Fitting a helical minibinder to a bacterial Rieske ferredoxin

How does a small helical protein hold on to a surface where greasy side chains, polar backbone and positive charge lie side by side? That was the problem posed by this site on a bacterial ferredoxin of the Rieske superfamily. Nonpolar groups gain from being covered, but a polar group that loses its water needs a new partner.

The target sequence was: MQFAAKLAEVPLWGKKLVTVNGEEVVLINDKGTITACENYCPHQGSPMLAGVVKDGAISCPRHGWHYDLANGACTDHPGYTLKTYRVEVVGDDIMIGTATESD

The starting minibinder, of 91 residues, was: SNFYNLEFVIKLVDKVLKEMIELRKELEEGKDYKEIEEKLEKIMKRMVKELMERGGVSEDKAMEIFQTMVLGVYQGESEEKAKKFILEILQ

In silico complex, binder last:
């Protein structure tokens, strides 16, 4: 687990792009739940930082494909997976672990 | 296509951007995080309602506009760049 950001840096419905171990990670505050995904849509590489977050999913800003933030699965097109990361909030610190799809 | 009240939408966006910048300053000054979240939630609900009822904007586009504004404010993007992206959402 590595430090990613302070909780205050990711306000409600907010997102923050951080770099951890050379990887660009998008931290997401979805109604008080902190999740993390890669910044680049696996479809055509659009930045997920601009995506809309709703009900545990993020939509790609280019084509509107939806990815489940718990497991990265694309609900619109099976077979596409958005890389997600394990997140733990310790006090005011957002800590992230290994990517769920990197292994 | 949608017929937006664009003048109203732009004025509302400008007003809300200024409110969000003040909330970011309060957070940087050490104000209580939960208090800031409560204020941001109230702003979100008011903005989404006004965008739908007076701006002619769908709920999904209103949420996209709001989340784009939050991103811009906390990334330190210029107000002009944020407004440009919001106009693209409406096109």
């Amino acid at each position: 687990m590595q430090f990613a950001a302070k909780l205050a840096e990711v306000p409600l419905w907010g997102k923050k792009l951080v770099t951890v171990n050379g990887e660009e990670v998008v931290l997401i505050n979805d109604k008080g739940t902190i999740t993390a995904c890669e910044n680049y849509c696996p479809h055509q590489g659009s930045p997920m930082l601009a995506g809309v977050v709703k009900d545990g999913a993020i939509s790609c800003p280019r084509h509107g494909w939806h990815y489940d933030l718990a497991n990265g699965a694309c609900t619109d097109h099976p077979g596409y997976t958005l890389k997600t990361y394990r997140v733990e909030v310790v006090g005011d610190d957002i800590m992230i672990g290994t990517a769920t799809e990197s292994d | 296509s949608n017929f937006y009240n664009l003048e109203f939408v732009i004025k509302l966006v400008d007003k809300v951007l200024k409110e969000m910048i003040e909330l970011r300053k309060e957070l940087e000054e050490g104000k209580d995080y939960k208090e800031i979240e409560e204020k941001l939630e109230k702003i979100m609900k008011r903005m989404v309602k006004e965008l739908m009822e007076r701006g002619g904007v769908s709920e999904d586009k209103a949420m996209e506009i709001f989340q784009t504004m939050v991103l811009g404010v906390y990334q330190g993007e210029s107000e002009e760049k944020a407004k440009k992206f919001i106009l693209e959402i409406l096109q």

Every structure here was modelled, and every change in binding was calculated rather than measured. Each variant was made from the best design so far, the template, and compared with it. Mutations were always in the binder, whose second and third helices faced the target's stretch from L7 to K16 and another from L49 to K54.

We begin on helix 3 with E64K+V70A. E64 had rested against the target's V52, while V70 only grazed target residues P11 through G14. The pair was computed to be unfavorable, and the model could not place the binder reliably. Either the charge reversal or the smaller side chain might have been responsible.

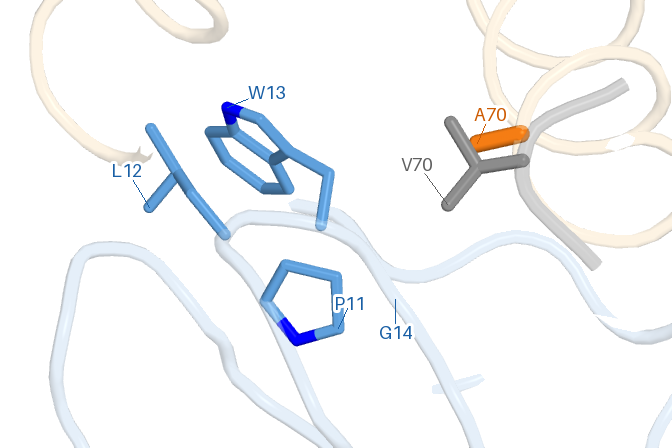
V70A beside target P11, L12, W13 and G14, with the old side chain in gray, the new one in orange and the target's residues in blue. Dashes in these pictures mark polar contacts in a single prediction; the text goes by what most predictions agree on, which may be fewer bonds.

Q67D+V70T changed the same valine along with Q67, which lay against the target's V52 and V53 and hydrogen-bonded to the V53 backbone. The prediction was unfavorable, with no dependable bound structure. Aspartate is shorter than glutamine and lacks its amide hydrogens, so it may have been unable to keep that bond.

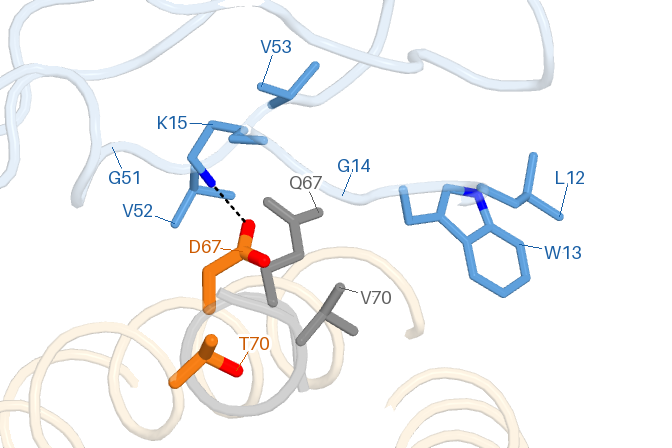
Q67D+V70T near target residues L12 to K15 and G51 to V53.

E41D+Q67F shortened a helix 2 glutamate that touched target L12 and W13, and put a ring in place of the backbone-bonded glutamine. This too was computed to be unfavorable, and the placement was uncertain. Phenylalanine offers nonpolar surface, but its side chain cannot satisfy a backbone polar group.

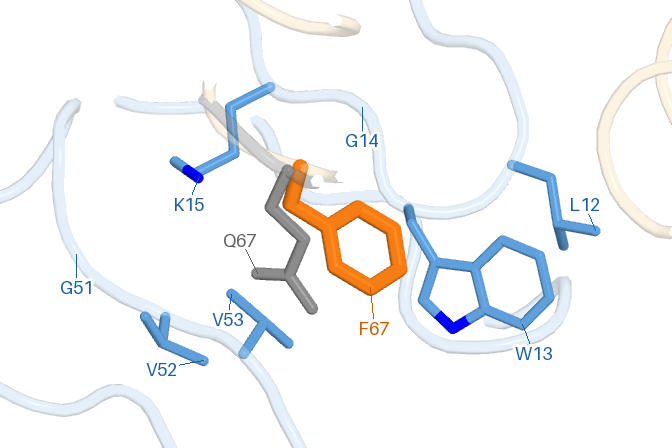
Q67F, overlaid on the template's pose, near target W13, K15, V52 and V53.

F66H+L71E replaced the residues covering the target's W13 and L49, respectively. The calculation came out unfavorable and gave no trustworthy complex. Both mutations brought polar atoms to hydrophobic partners, a plausible cost, although their shares could not be separated.

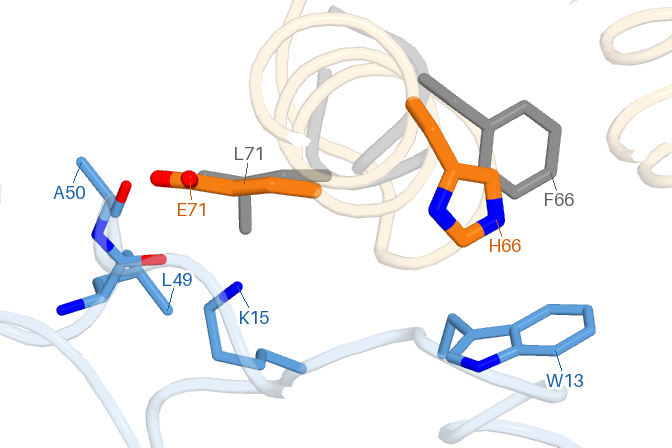
F66H+L71E, overlaid on the template's pose, with target W13, K15, L49 and A50.

In E37D+Q67K, the outgoing glutamate had touched target L12 and hydrogen-bonded to target N29, while the glutamine held the target's V53 backbone. An unfavorable change was predicted, again without a settled pose. Lysine can donate hydrogen bonds, but it may have been unwelcome so near the target's K15.

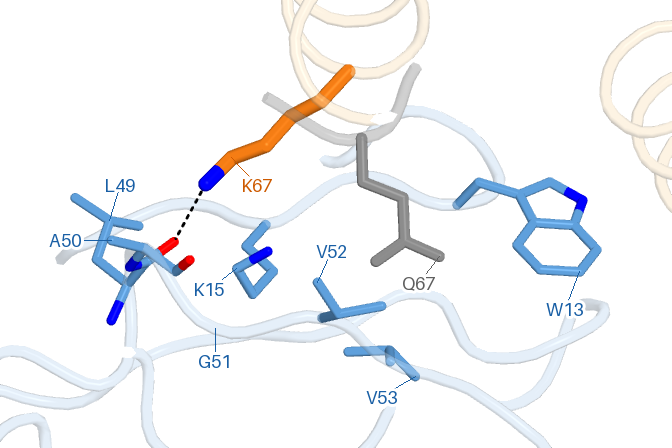
Q67K among target W13, K15 and L49 to V53.

L71K changed only the leucine lying on the target's L49. It was computed to be about neutral. The lysine scarcely reached L49, while binder E59 and M63 picked up contact with target K54, perhaps in compensation. The starting design remained the template.

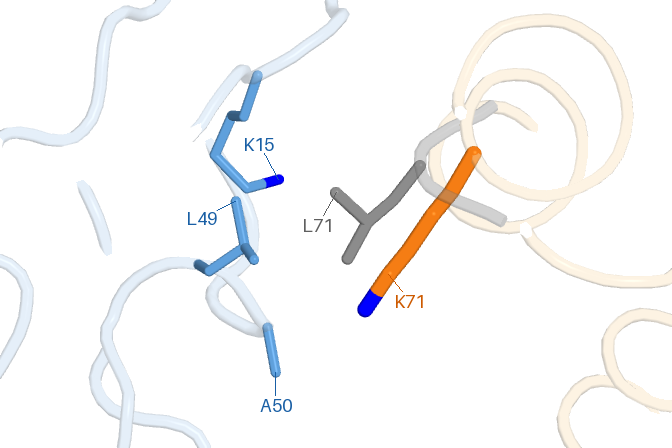
L71K beside target K15, L49 and A50.

E41I+Q67E altered the glutamate against target L12 and W13 and the glutamine bonded to the target's V53 backbone. The computed effect was unfavorable, and no reliable arrangement emerged. Glutamate has nearly the shape of glutamine, which suggested that the neutral, hydrogen-donating amide mattered, though E41I could also have contributed.

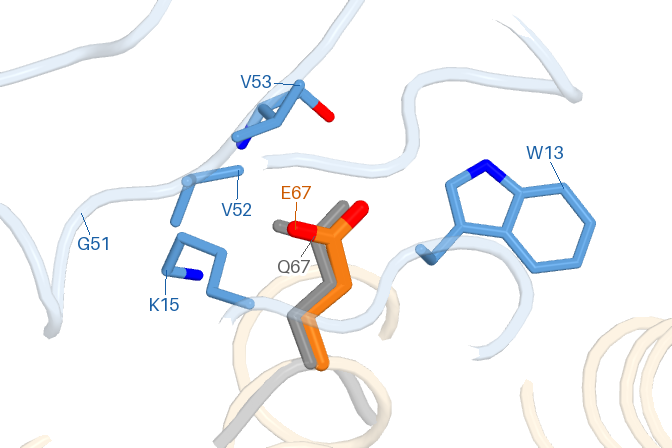
Q67E, overlaid on the template's pose, near target W13, K15 and G51 to V53.

Y33K exchanged the helix 2 tyrosine that covered the target's L7 and A8. Predicted binding was essentially unchanged. The pose was uncertain, however, so this was weak evidence that the ring could be spared, and the mutation was not kept.

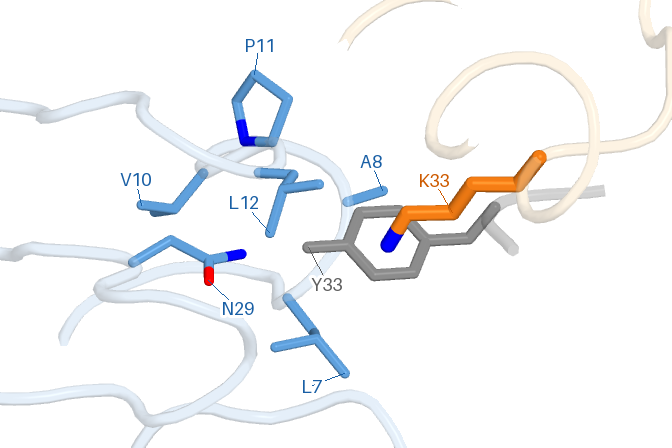
Y33K near target L7, A8, V10 to L12 and N29.

M63I+F66L involved a methionine with no consistent target contact and the phenylalanine on target W13. This combination was computed to be favorable and became the template. I63 now lay against the target's W13 and K54, and L66 still touched W13. Binder M44 also gained contact with target L12, and binder Q67 with W13. The two branched side chains probably fitted around the tryptophan more snugly, but neither could be credited alone.

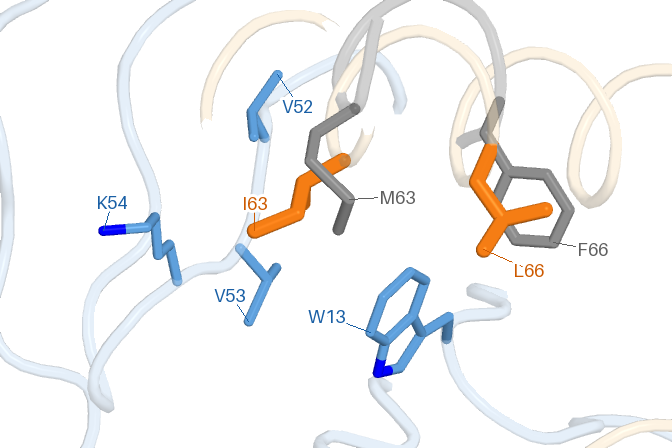
M63I+F66L with target W13, V52, V53 and K54.

E37N came next, at a glutamate that in this template simply leaned on the target's L12. The prediction was favorable, and the mutation was carried forward. Asparagine kept that contact and added a hydrogen bond to the L12 backbone, while binder Y33 gained one to the backbone of target V10. A short, neutral amide apparently suited the exposed main chain of this loop better than a carboxylate did.

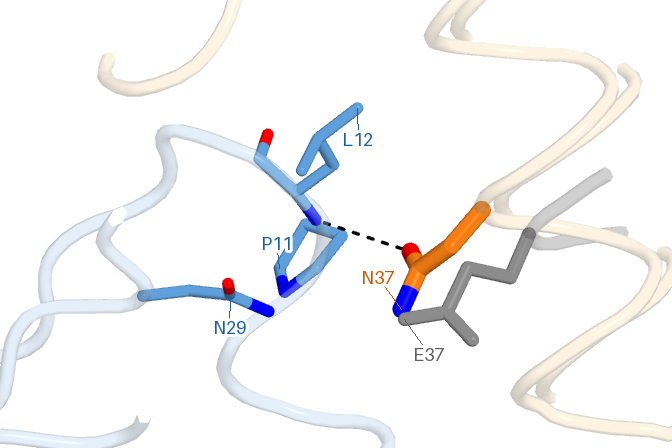
E37N beside target P11, L12 and N29.

L71K+Y74V changed a leucine that by now touched target K15, L49 and A50, and the tyrosine lying on target P11. It was computed to be strongly unfavorable, with no secure placement. Since L71K had been tolerated earlier, suspicion fell on the loss of the ring, as aromatic faces stack well on proline. The template had changed in between, though, and the leucine may have come to matter more.

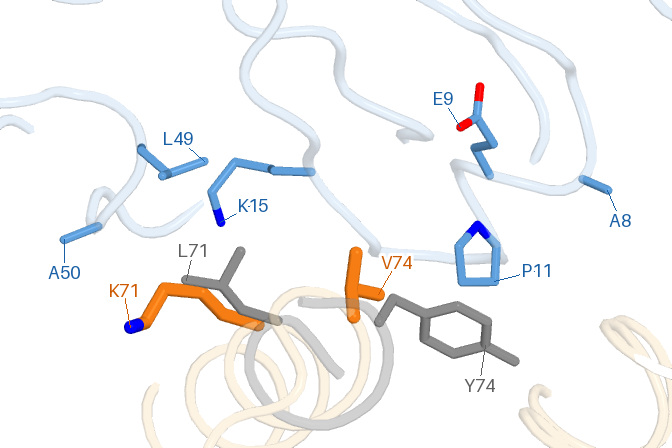
L71K+Y74V near target A8, E9, P11, K15, L49 and A50.

In E64Q+Q75S, the old glutamate sat on the target's V52 and the old glutamine just brushed target L17 and L49. The calculation showed little difference. Q64 stayed on V52, and S75 hydrogen-bonded to the backbone of target K15. That bond may only have replaced one made with water.

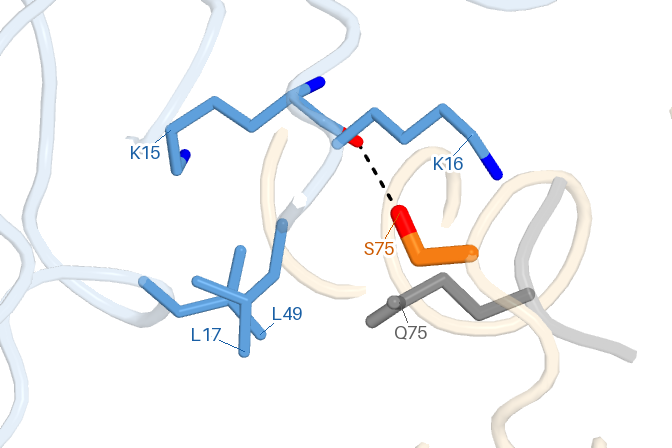
Q75S near target K15, K16, L17 and L49.

E64Q was then tried alone at the same contact with target V52. It was also computed to be neutral. The contact persisted, and this time binder Q75 reached the target's K15 backbone. Removing the charge at 64 seemed insufficient to help, and neither of these variants was adopted.

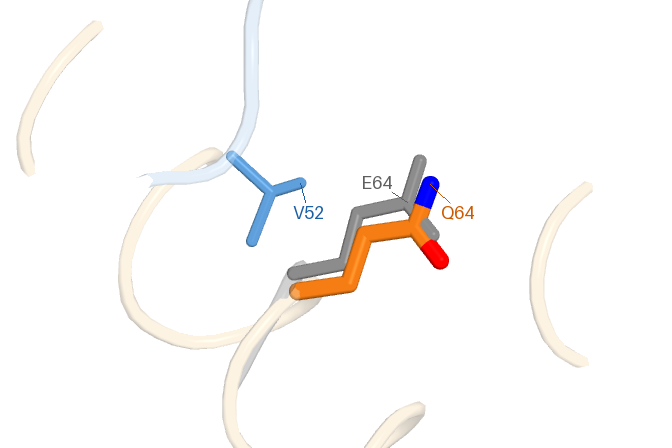
E64Q beside target V52.

Y33M+Y74K replaced two tyrosines. Y33 covered target L7 and A8 and hydrogen-bonded to target N29 and the V10 backbone, while Y74 lay on target P11. The predicted effect was strongly unfavorable, and the binder's position became doubtful. Methionine could not reproduce the hydroxyl's bonds, and lysine offered the proline no flat face. Both variants lacking Y74 had fared badly, each with a second mutation present.

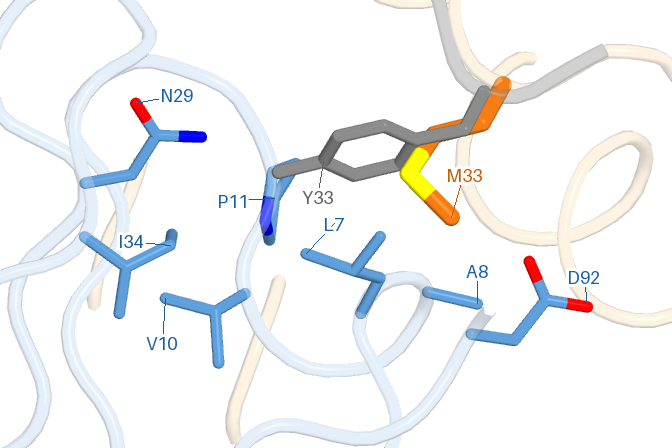
Y33M, overlaid on the template's pose, near target L7, A8, V10, P11, N29 and I34.

E41K+L71F changed the glutamate on target L12 and the leucine spanning target K15, L49 and A50. The model judged it unfavorable. K41 still touched L12, but F71 kept only L49. Binder N37 also lost its packing against L12, and binder Q67 against target V52. The bulkier ring or the reversed charge may have nudged the helices out of position.

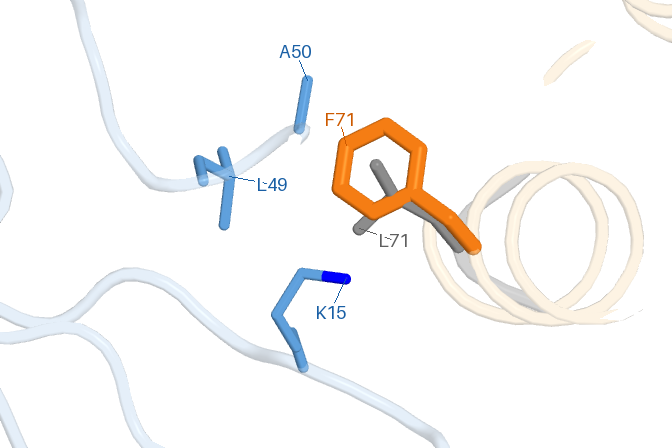
L71F beside target K15, L49 and A50.

D60H+E64N replaced two acids, the aspartate in a salt bridge with target K54 and the glutamate on target V52. It was computed to be strongly favorable and became the template. Both H60 and N64 lay against V52, while binder Q67 gave up its contact there. A ring and a short amide plausibly covered the valine at less cost in lost hydration than the acids, enough to outweigh the missing salt bridge. Neither mutation was tested alone.

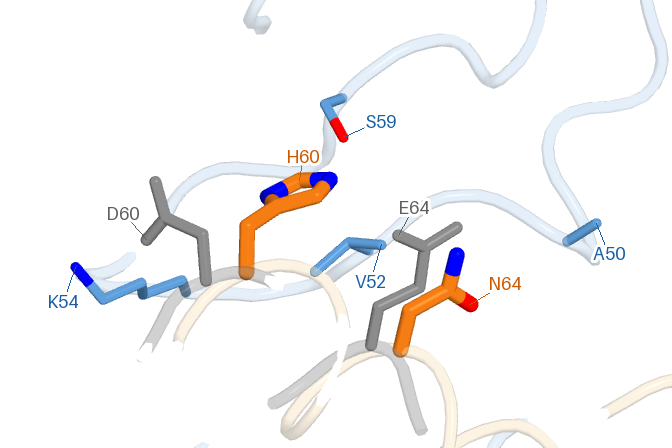
D60H+E64N near target A50, V52, K54 and S59.

N64Q+L87M lengthened the amide on target V52 and changed a helix 4 leucine that had no lasting contact with the target. The computed result was strongly unfavorable. Q64 still touched V52, binder Q67 regained it, and M87 stayed out of the interface, so the contacts did not explain the loss. Crowding beside H60 and a disturbance within the binder were both possible.

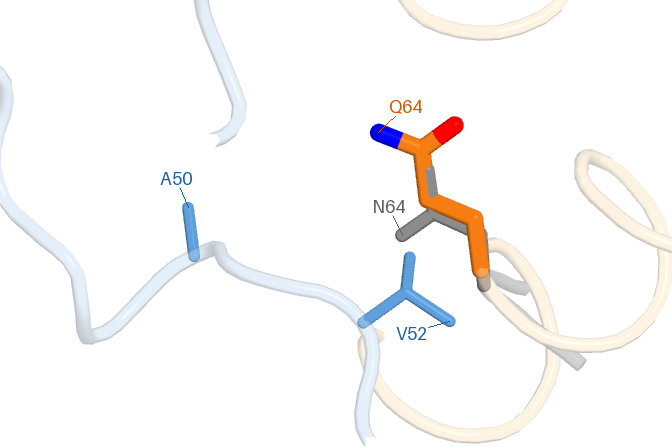
N64Q near target A50 and V52.

The best design therefore carried E37N+D60H+M63I+E64N+F66L. Its predicted binding was far better than that of the start, and its interface was modelled with confidence.

Its sequence was: SNFYNLEFVIKLVDKVLKEMIELRKELEEGKDYKEINEKLEKIMKRMVKELMERGGVSEHKAINILQTMVLGVYQGESEEKAKKFILEILQ

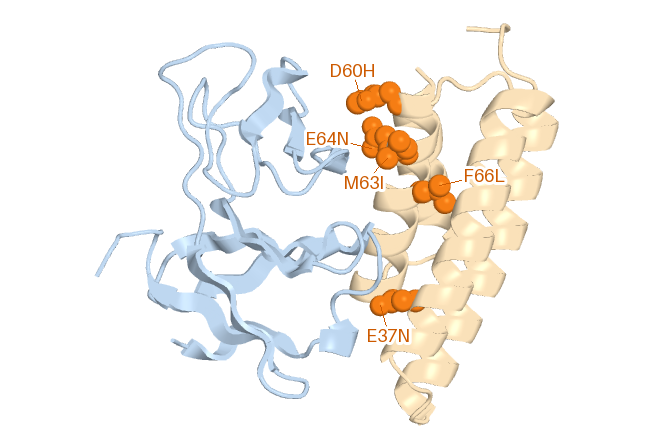
The whole final complex, with the target in pale blue, the binder in pale orange and the side chains that differ from the start as orange spheres.

So what did this target want? The predictions favored nonpolar cover for its L12 and W13, supplied by binder M44 and, around the tryptophan, by the branched I63 and L66. They favored neutral amides facing exposed target backbone, with N37 at L12 and Q67 at V53. Over target V52 they preferred histidine at 60 together with asparagine at 64, while binder E59 provided a salt bridge to target K54. The best model also kept Y74 on target P11, L71 on target L49, and Y33 over target L7 and A8, although the case for that last tyrosine was mixed.

The changes to avoid, all inferred from paired mutations, were a charge or a ring at 67, loss of the aromatic at 74, a smaller or more polar residue at 70, and a longer amide at 64 once H60 was present. Across the site, the calculations favored close-fitting, mostly uncharged side chains that covered the hydrophobic residues while giving the neighboring backbone a hydrogen-bond partner.